Client: The target is an Hsp20/alpha crystallin family protein from a Thermoproteota archaeon.

Target sequence: MEREMEFMEREMERLLREAKPGRGPYVYGFSLTVGPDGRPVFRTFGNVPRVTGEEGYRTPFVDVIHDREAGEIKVIAEIPGVSKEDIKVRASEDRVEISAERGERRYRASVDLPAEVDVESARATYNNGVLEVTFKTKEKKRPGREIAVE

Starting minibinder: NKQERTFKKYVKFSARFAEKIAKKYPDVKVGLEVDDKKYRITVTLESEGFDFSPVIEKFPALLNRIR

Here is the predicted structure of the unmutated complex.
Amino acid sequence: MEREMEFMEREMERLLREAKPGRGPYVYGFSLTVGPDGRPVFRTFGNVPRVTGEEGYRTPFVDVIHDREAGEIKVIAEIPGVSKEDIKVRASEDRVEISAERGERRYRASVDLPAEVDVESARATYNNGVLEVTFKTKEKKRPGREIAVE
Amino acid sequence: NKQERTFKKYVKFSARFAEKIAKKYPDVKVGLEVDDKKYRITVTLESEGFDFSPVIEKFPALLNRIR
């Protein structure tokens, strides 16, 4: 008998009880990608109900690409209808937060990164409604060095 | 191959999760897309009367526990 299956069935039933009544429409979901090392990368996406006057934030579609050969992580977000000056990107070693506001357009996303990054290496471009943020990862291994005693 | 083994496991449980949602909440439209080449799974929900945000936020963590 597979104990993992029984565990998951029980936990799934528990999670479904956390669904709560609300006013739709809700159109959202998640995407996950399993990397070469078996580690998952999760992305959530979708819209929330609009507040009158467009006060709510939309969650843009975000894709995360881990290029292990290049030692890079790219975060790609579709944020149409804004200028690059409207976009704010904040990053930590394992998370990126993106926001953009222009008139009635309000976007916000928070994305976990599949590996720790060097935040100082971040580069961001915005073209044709697509924001691309590139980081170098910290997974570079360096040869050991003998430390000189002075 | 750890990537393929983990992916197959996640496909199984994501499909089961989608099935449970569709059965328990018949008015919810549930989509499941599996891309074997990219090792990607996408689950979409379209709901009028229920907010699944807490469920969507916690299910990935549950999957991660059974890698």
């Amino acid at each position: 008998m597979e104990r993992e299956m029984e565990f998951m069935e029980r936990e799934m039933e528990r999670l479904l009880r956390e669904a709560k009544p609300g006013r739709g429409p809700y159109v959202y979901g998640f995407s996950l990608t399993v990397g070469p090392d078996g580690r998952p990368v999760f992305r959530t996406f979708g819209n929330v109900p609009r507040v009158t006057g467009e006060e709510g934030y939309r969650t843009p579609f975000v894709d995360v690409i881990h290029d292990r050969e290049a030692g890079e992580i790219k975060v790609i977000a579709e944020i149409p209808g804004v200028s690059k000056e409207d976009i704010k990107v904040r990053a930590s070693e394992d998370r990126v937060e993106i926001s953009a506001e222009r008139g009635e357009r309000r976007y916000r996303a928070s994305v976990d990164l599949p590996a720790e990054v060097d935040v100082e290496s971040a580069r961001a471009t915005y073209n044709n409604g697509v924001l691309e943020v590139t980081f170098k990862t910290k997974e570079k291994k360096r040869p050991g060095r003998e430390i000189a005693v002075e | 191959n750890k990537q393929e083994r983990t992916f197959k496991k996640y496909v199984k449980f994501s499909a089961r999760f989608a099935e449970k949602i569709a059965k328990k909440y018949p008015d919810v439209k549930v989509g499941l897309e599996v891309d074997d080449k990219k090792y990607r799974i996408t689950v979409t929900l379209e709901s009028e009367g229920f907010d699944f945000s807490p469920v969507i936020e916690k299910f990935p963590a549950l999957l991660n526990r059974i890698r």

Consultant: The structures and changes in binding described here are all predictions rather than measurements.

Client: What does Y39I+I56Y do in the first round?

Consultant: It is computed to be unfavorable, so the starting design remains the parent sequence. Binder Ile39 keeps its backbone hydrogen bond to target Val34. In the binder's second helix, Tyr56 still meets target Tyr28 but leaves Gly29 and Phe30 for Gly46, which may be a poorer fit.

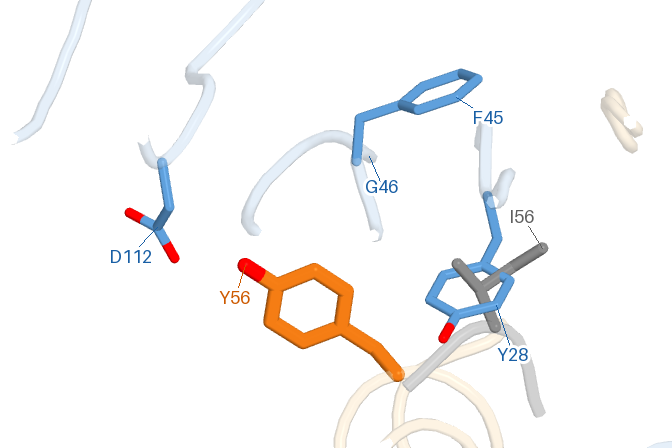
I56Y near target Tyr28, Phe45 and Gly46, with the old binder overlaid on the new pose, the old side chain gray, the new one orange and target residues blue. These views use one predicted model apiece and draw its polar contacts as dashes; the text counts only contacts that most of the models share.

Client: How about F52Y+R67K?

Consultant: The pair is computed to be unfavorable and is dropped. Binder loop residue 52 keeps target Ala19 and gains Leu16, but loses its packing and backbone hydrogen bond with Tyr28. That may outweigh any relief from removing binder Arg67's positive charge beside target Arg39.

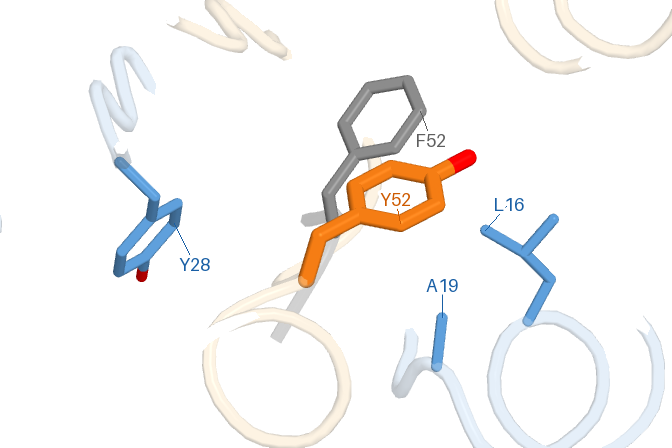
F52Y with target Leu16, Ala19 and Tyr28.

Client: And I41V+V55I?

Consultant: The computed effect is neutral, and the parent sequence stays. Binder Val41 holds target Leu32 as isoleucine does, while Ile55 covers the same target patch of Leu15, Leu16, Glu18 and Ala19. Both sites seem to tolerate small hydrophobic adjustments.

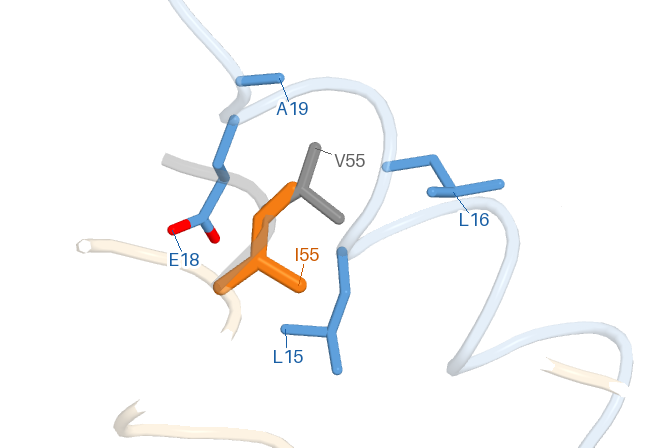
V55I with target Leu15, Leu16, Glu18 and Ala19.

Client: What happens with T6A+I41W+L45M?

Consultant: This round is computed to be unfavorable, so nothing is kept. Binder Trp41 reaches target Phe30 as well as Leu32, and Met45 preserves the contacts with target Tyr28. However, binder Ala6 gives up target Val34 for Gly38, and packing against target Glu4 recedes elsewhere. Either loss could contribute.

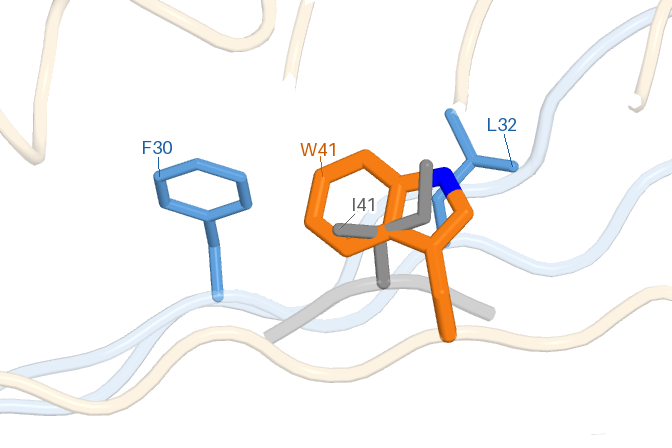
I41W beside target Phe30 and Leu32.

Client: What about R40G+F50E?

Consultant: It comes out neutral in the computation and is not adopted. Binder Gly40 lacks arginine's hydrogen bond to target Thr33. Binder Glu50 loses the ring's contacts with target Ala19, Lys20 and Pro21, though new hydrogen bonds from its backbone and binder Ser47 to target Tyr28 may compensate.

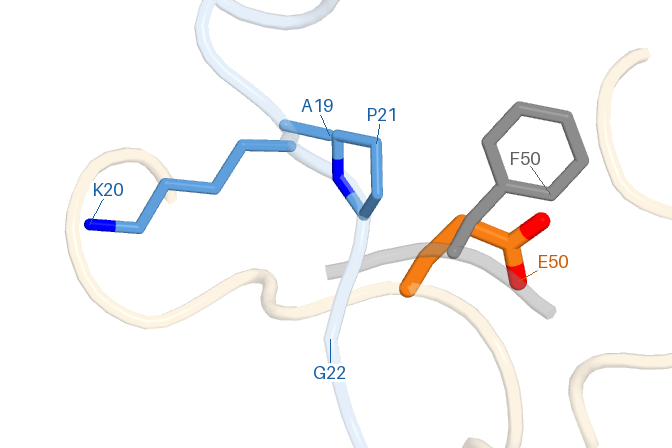
F50E alongside target Ala19, Lys20, Pro21 and Gly22.

Client: How does K12R+F13H+Y39W fare?

Consultant: Predicted binding is essentially unchanged, as is the parent sequence. Binder residue 12 switches its salt bridge from target Glu2 to Glu4. Binder His13 hydrogen-bonds to that same Glu4 while still lying against target Met5, Met8 and Met12, and binder Trp39 adds packing with target Val34, all without net gain.

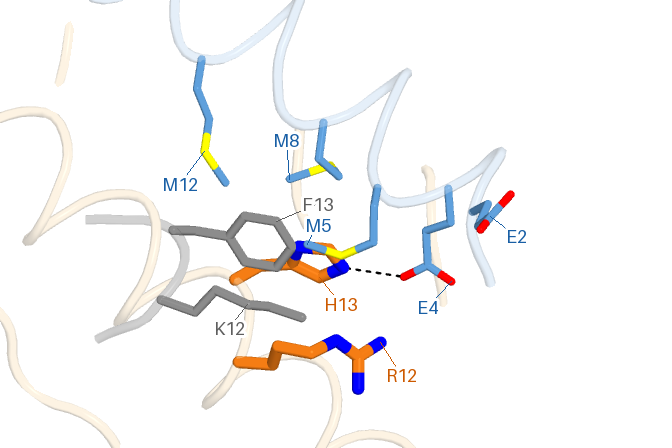
K12R+F13H among target Glu2, Glu4, Met5, Met8 and Met12.

Client: And R16P+K58V+L62F?

Consultant: That set is computed to be unfavorable and is discarded. The salt bridges from binder Arg16 to target Glu9 and from binder Lys58 to target Glu18 disappear, and proline probably strains the binder's first helix. Binder residue 62 also shifts from target Phe7 and Glu11 toward Glu4 and Met5.

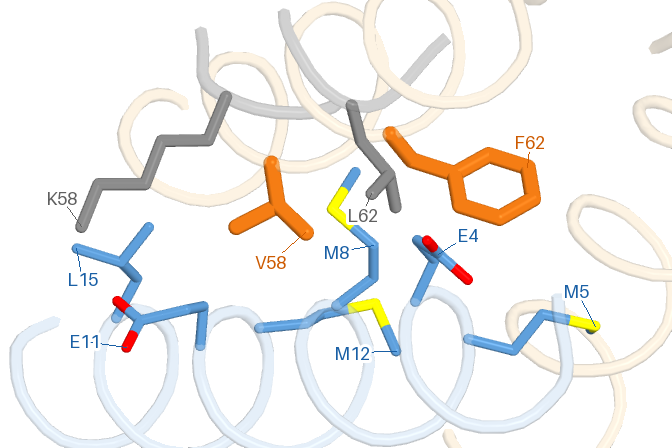
K58V+L62F near target Glu4, Met5, Met8, Glu11 and Met12, with the old binder overlaid on the new pose.

Client: What comes of E48N+V55L+R65N?

Consultant: The change is computed to be neutral, leaving the parent sequence in place. Binder Leu55 meets the same target residues as valine. Binder Asn48 loses a backbone hydrogen bond to target Gly24, and Asn65 lets go of target Phe7, suggesting that those contacts are dispensable or offset elsewhere.

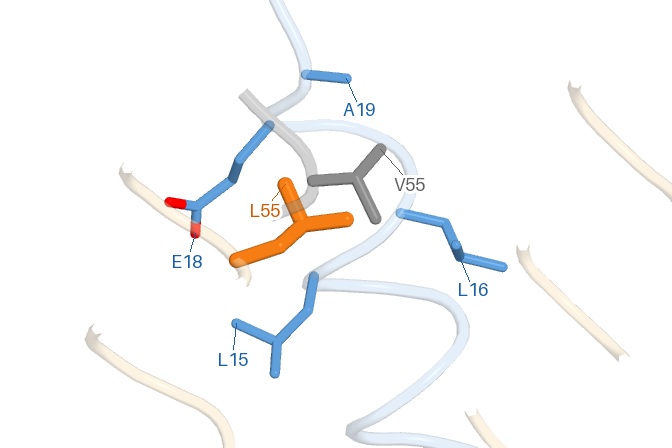
V55L with target Leu15, Leu16, Glu18 and Ala19.

Client: How about K24R+I56W?

Consultant: No real difference is predicted, so neither mutation is kept. Binder Arg24 gains a salt bridge to target Glu13 but sits near the like-charged target Arg17. Binder Trp56 retains target Tyr28, Gly29 and Phe30 and hydrogen-bonds to the Gly29 backbone, so bulk alone seems not to explain the earlier tyrosine result.

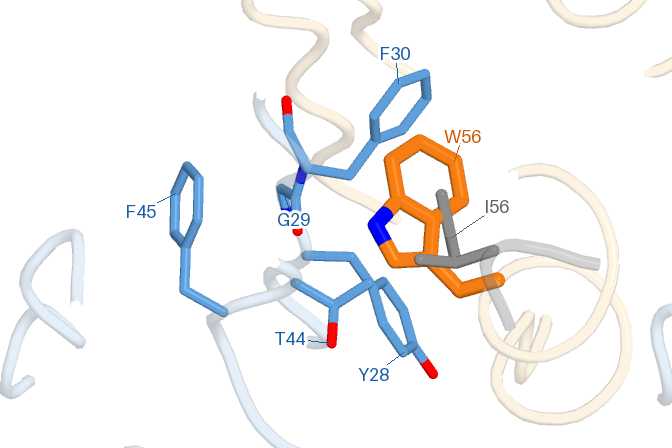
I56W near target Tyr28, Gly29 and Phe30.

Client: What does V43N+S47M+L62V do?

Consultant: It is computed to be strongly unfavorable and is rejected. The binder cannot be placed reliably, so its new contacts are unknown. In the parent sequence, Val43 and Ser47 pair with the target's backbone at Phe30 and Tyr26, while binder Leu62 rests on target Phe7, Met8 and Glu11. A polar asparagine against target Phe30 is one plausible cause.

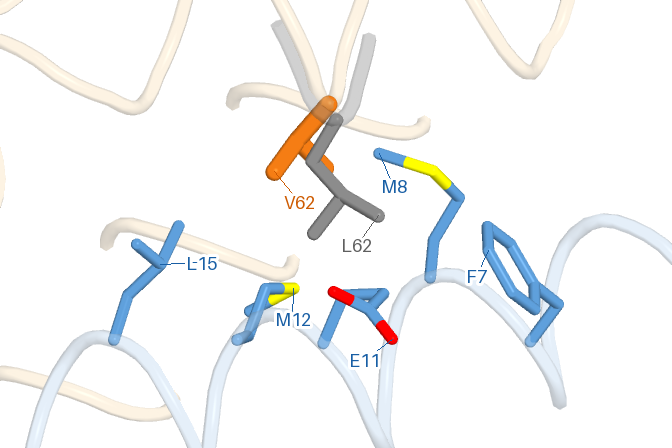
L62V with target Phe7, Met8, Glu11, Met12 and Leu15.

Client: And K2T+F7Y+E46A?

Consultant: Neutral is the computed result, and the parent sequence stands. Binder Tyr7 stays against target Val34. Binder Thr2 only grazes target Asp37 and Gly38, and Ala46 largely withdraws from target Val27, so the longer original side chains may contribute little.

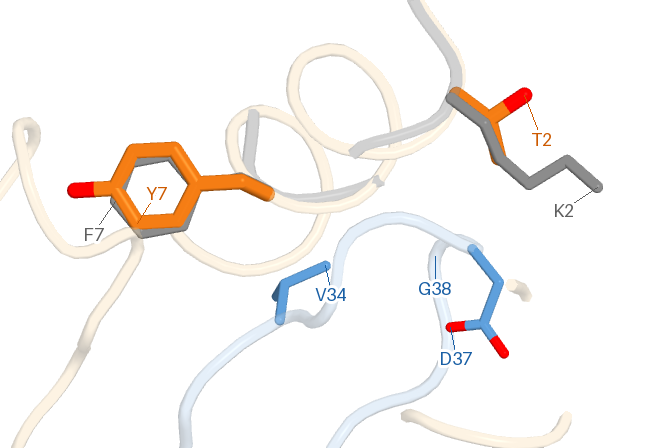
K2T+F7Y near target Val34, Asp37 and Gly38, with the old binder overlaid on the new pose.

Client: What about R40K+G49K?

Consultant: This pair is computed to be favorable and enters the parent sequence. Binder Lys40 loses the hydrogen bond to target Thr33 and remains near the positive target Arg43, while Lys49 in the binder's loop keeps its backbone bond to target Gly22. Elsewhere, binder Tyr39 gains packing with target Val34, and binder Pro54 with target Glu18. The mutated residues' own contacts do not explain the gain.

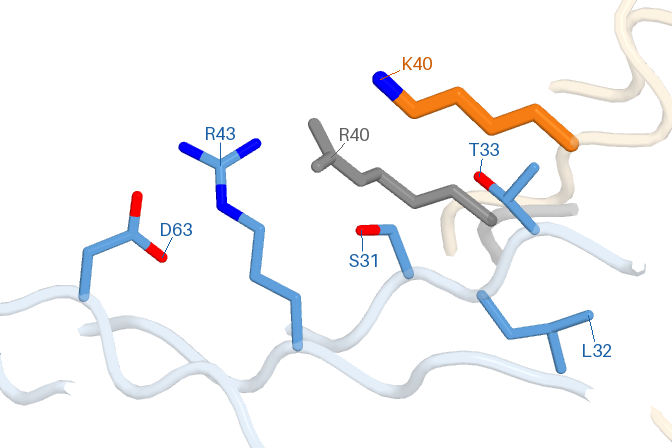
R40K with target Ser31, Leu32, Thr33 and Arg43.

Client: How does K2L+I56V+P60V fare?

Consultant: Against the updated parent sequence it is computed to be favorable, and all three mutations carry forward. Binder Leu2 settles against target Gly38, and Val56 trades target Thr44 for Tyr28 while keeping Gly29 and Phe30. Binder Val60 meets target Phe30 and Phe42 as proline does, but restores a backbone NH that may steady the second helix. The individual contributions cannot be separated.

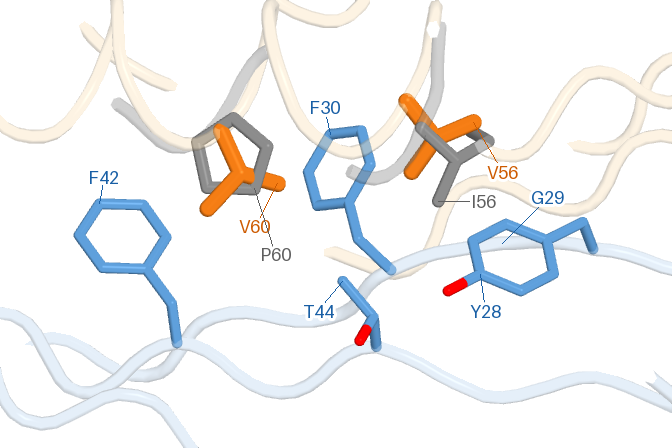
I56V+P60V among target Tyr28, Gly29, Phe30, Phe42 and Thr44.

Client: What happens with S47F+F50K?

Consultant: The computed effect is unfavorable, so both are left out. Binder Phe47 keeps its strand pairing and adds packing with target Tyr26, Tyr28 and Val48. Yet binder Lys50 loses target Pro21, and binder Asp51 comes off target Tyr26, so the loop may sit less snugly.

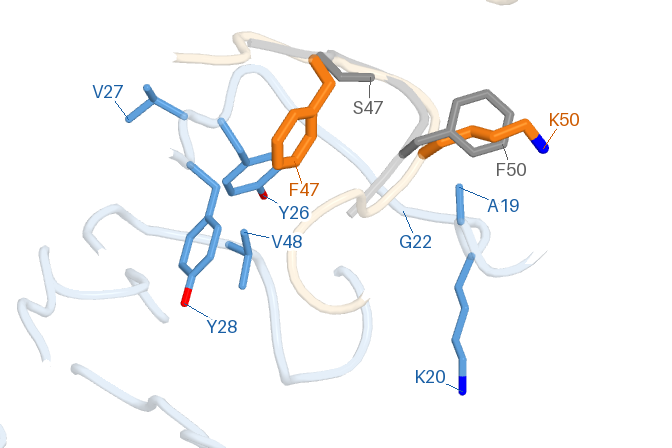
S47F+F50K near target Ala19, Tyr26, Tyr28 and Val48.

Client: And F13Y+N64E?

Consultant: This round is computed to be neutral and is not retained. Binder Tyr13 preserves the ring's contacts and adds a hydrogen bond to target Glu4. Binder Glu64 stays on target Phe42 and exchanges contact with target Arg68 for a hydrogen bond to His66. Such polar bonds may merely replace those with water.

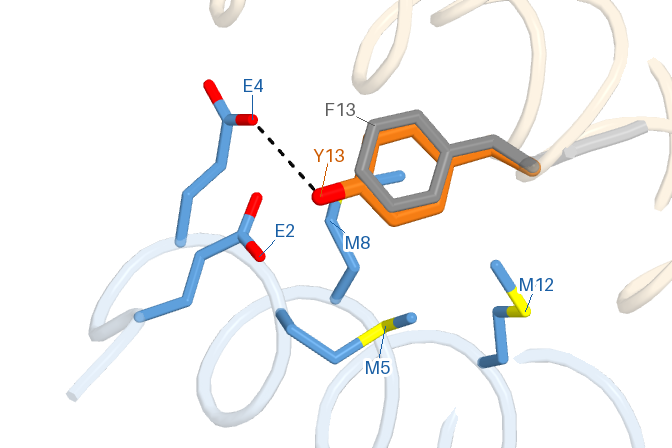
F13Y among target Glu4, Met5, Met8 and Met12.

Client: What comes of Q3E+Y10E+F17L?

Consultant: Together they are computed to be unfavorable, and the parent sequence stays. Binder Glu3 loses glutamine's hydrogen bonds to the backbone of target Val34 and Gly35. Binder Glu10 keeps target Leu32 but loses Val34, Pro40 and Phe42, a hydrophobic surface that probably suits a charge poorly. Binder Leu17 retains target Phe30 and adds Met12.

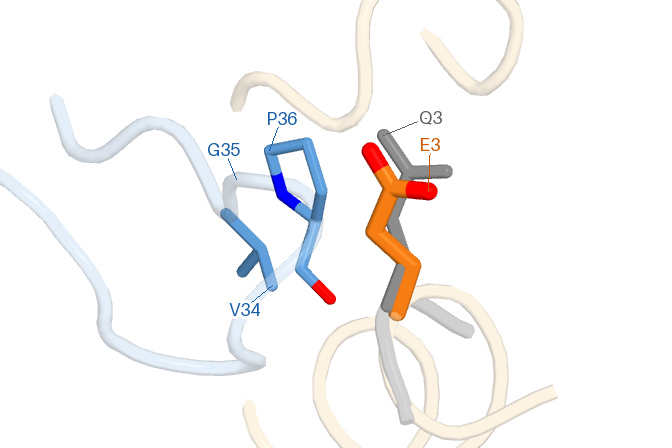
Q3E beside target Val34, Gly35 and Pro36, with the old binder overlaid on the new pose.

Client: How about Q3R+V55L+V60P?

Consultant: The combination is computed to be strongly unfavorable and is dropped. Binder Arg3 keeps the hydrogen bonds but loses packing with target Val34, while binder Leu55 and Pro60 meet the same partners as before. Elsewhere, binder Phe17 leaves target Phe30 for Met12 and Leu16, and binder Glu57 loses its hydrogen bond to target Tyr28. Since V55L also appears in a neutral round, arginine or the returning helix proline seems the likelier cause, though the contacts hardly explain so large a drop.

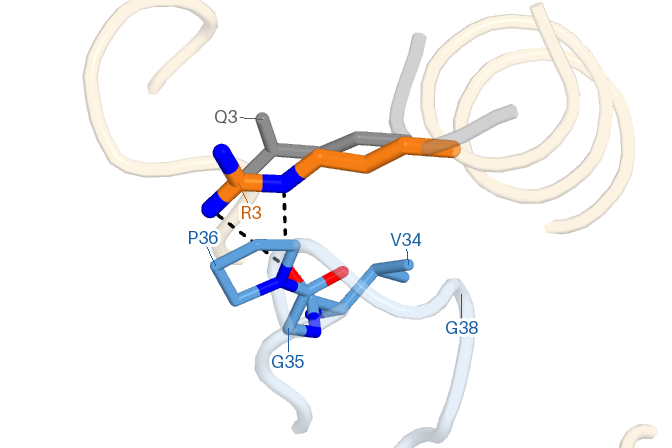
Q3R beside target Val34, Gly35, Pro36 and Gly38.

Client: Which design is best overall?

Consultant: The one carrying K2L+R40K+G49K+I56V+P60V, which is computed to be far more favorable than the start: NLQERTFKKYVKFSARFAEKIAKKYPDVKVGLEVDDKKYKITVTLESEKFDFSPVVEKFVALLNRIR

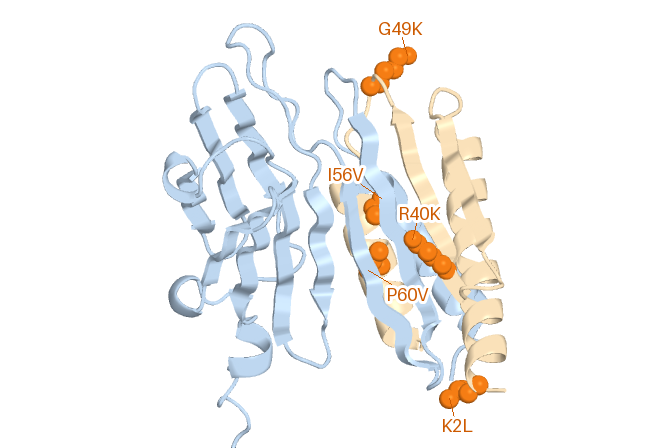
The whole final complex, with the target pale blue, the binder pale orange and side chains that differ from the start as orange spheres.

Client: What does this target want from a binder?

Consultant: The predictions favor a binder strand that pairs with the target's own. Binder residues 39, 41, 43, 45 and 47 make backbone hydrogen bonds along target Val34 to Tyr26, and the following loop continues the pairing. Modest hydrophobic side chains appear to suit binder positions 41 and 43, with phenylalanines at 50 and 52 against target Ala19.

The binder's helices supply hydrophobic cover: Tyr10 over target Leu32, Val34, Pro40 and Phe42, an aromatic ring at 13 against the target's methionines, aliphatic residues at 55 and 62 along the target helix, and valines at 56 and 60 against target Phe30. Around these, the models favor binder Gln3 bonding to the target backbone, and positive charges at binder positions 9, 16, 20 and 58 facing the target's glutamates.

The predictions lean against proline at binder positions 16 and 60, glutamate at 10, asparagine at 43, large rings at 41 and 47, and tyrosine at 52 and 56. Each of these appears only alongside other mutations, so each caution is an inference.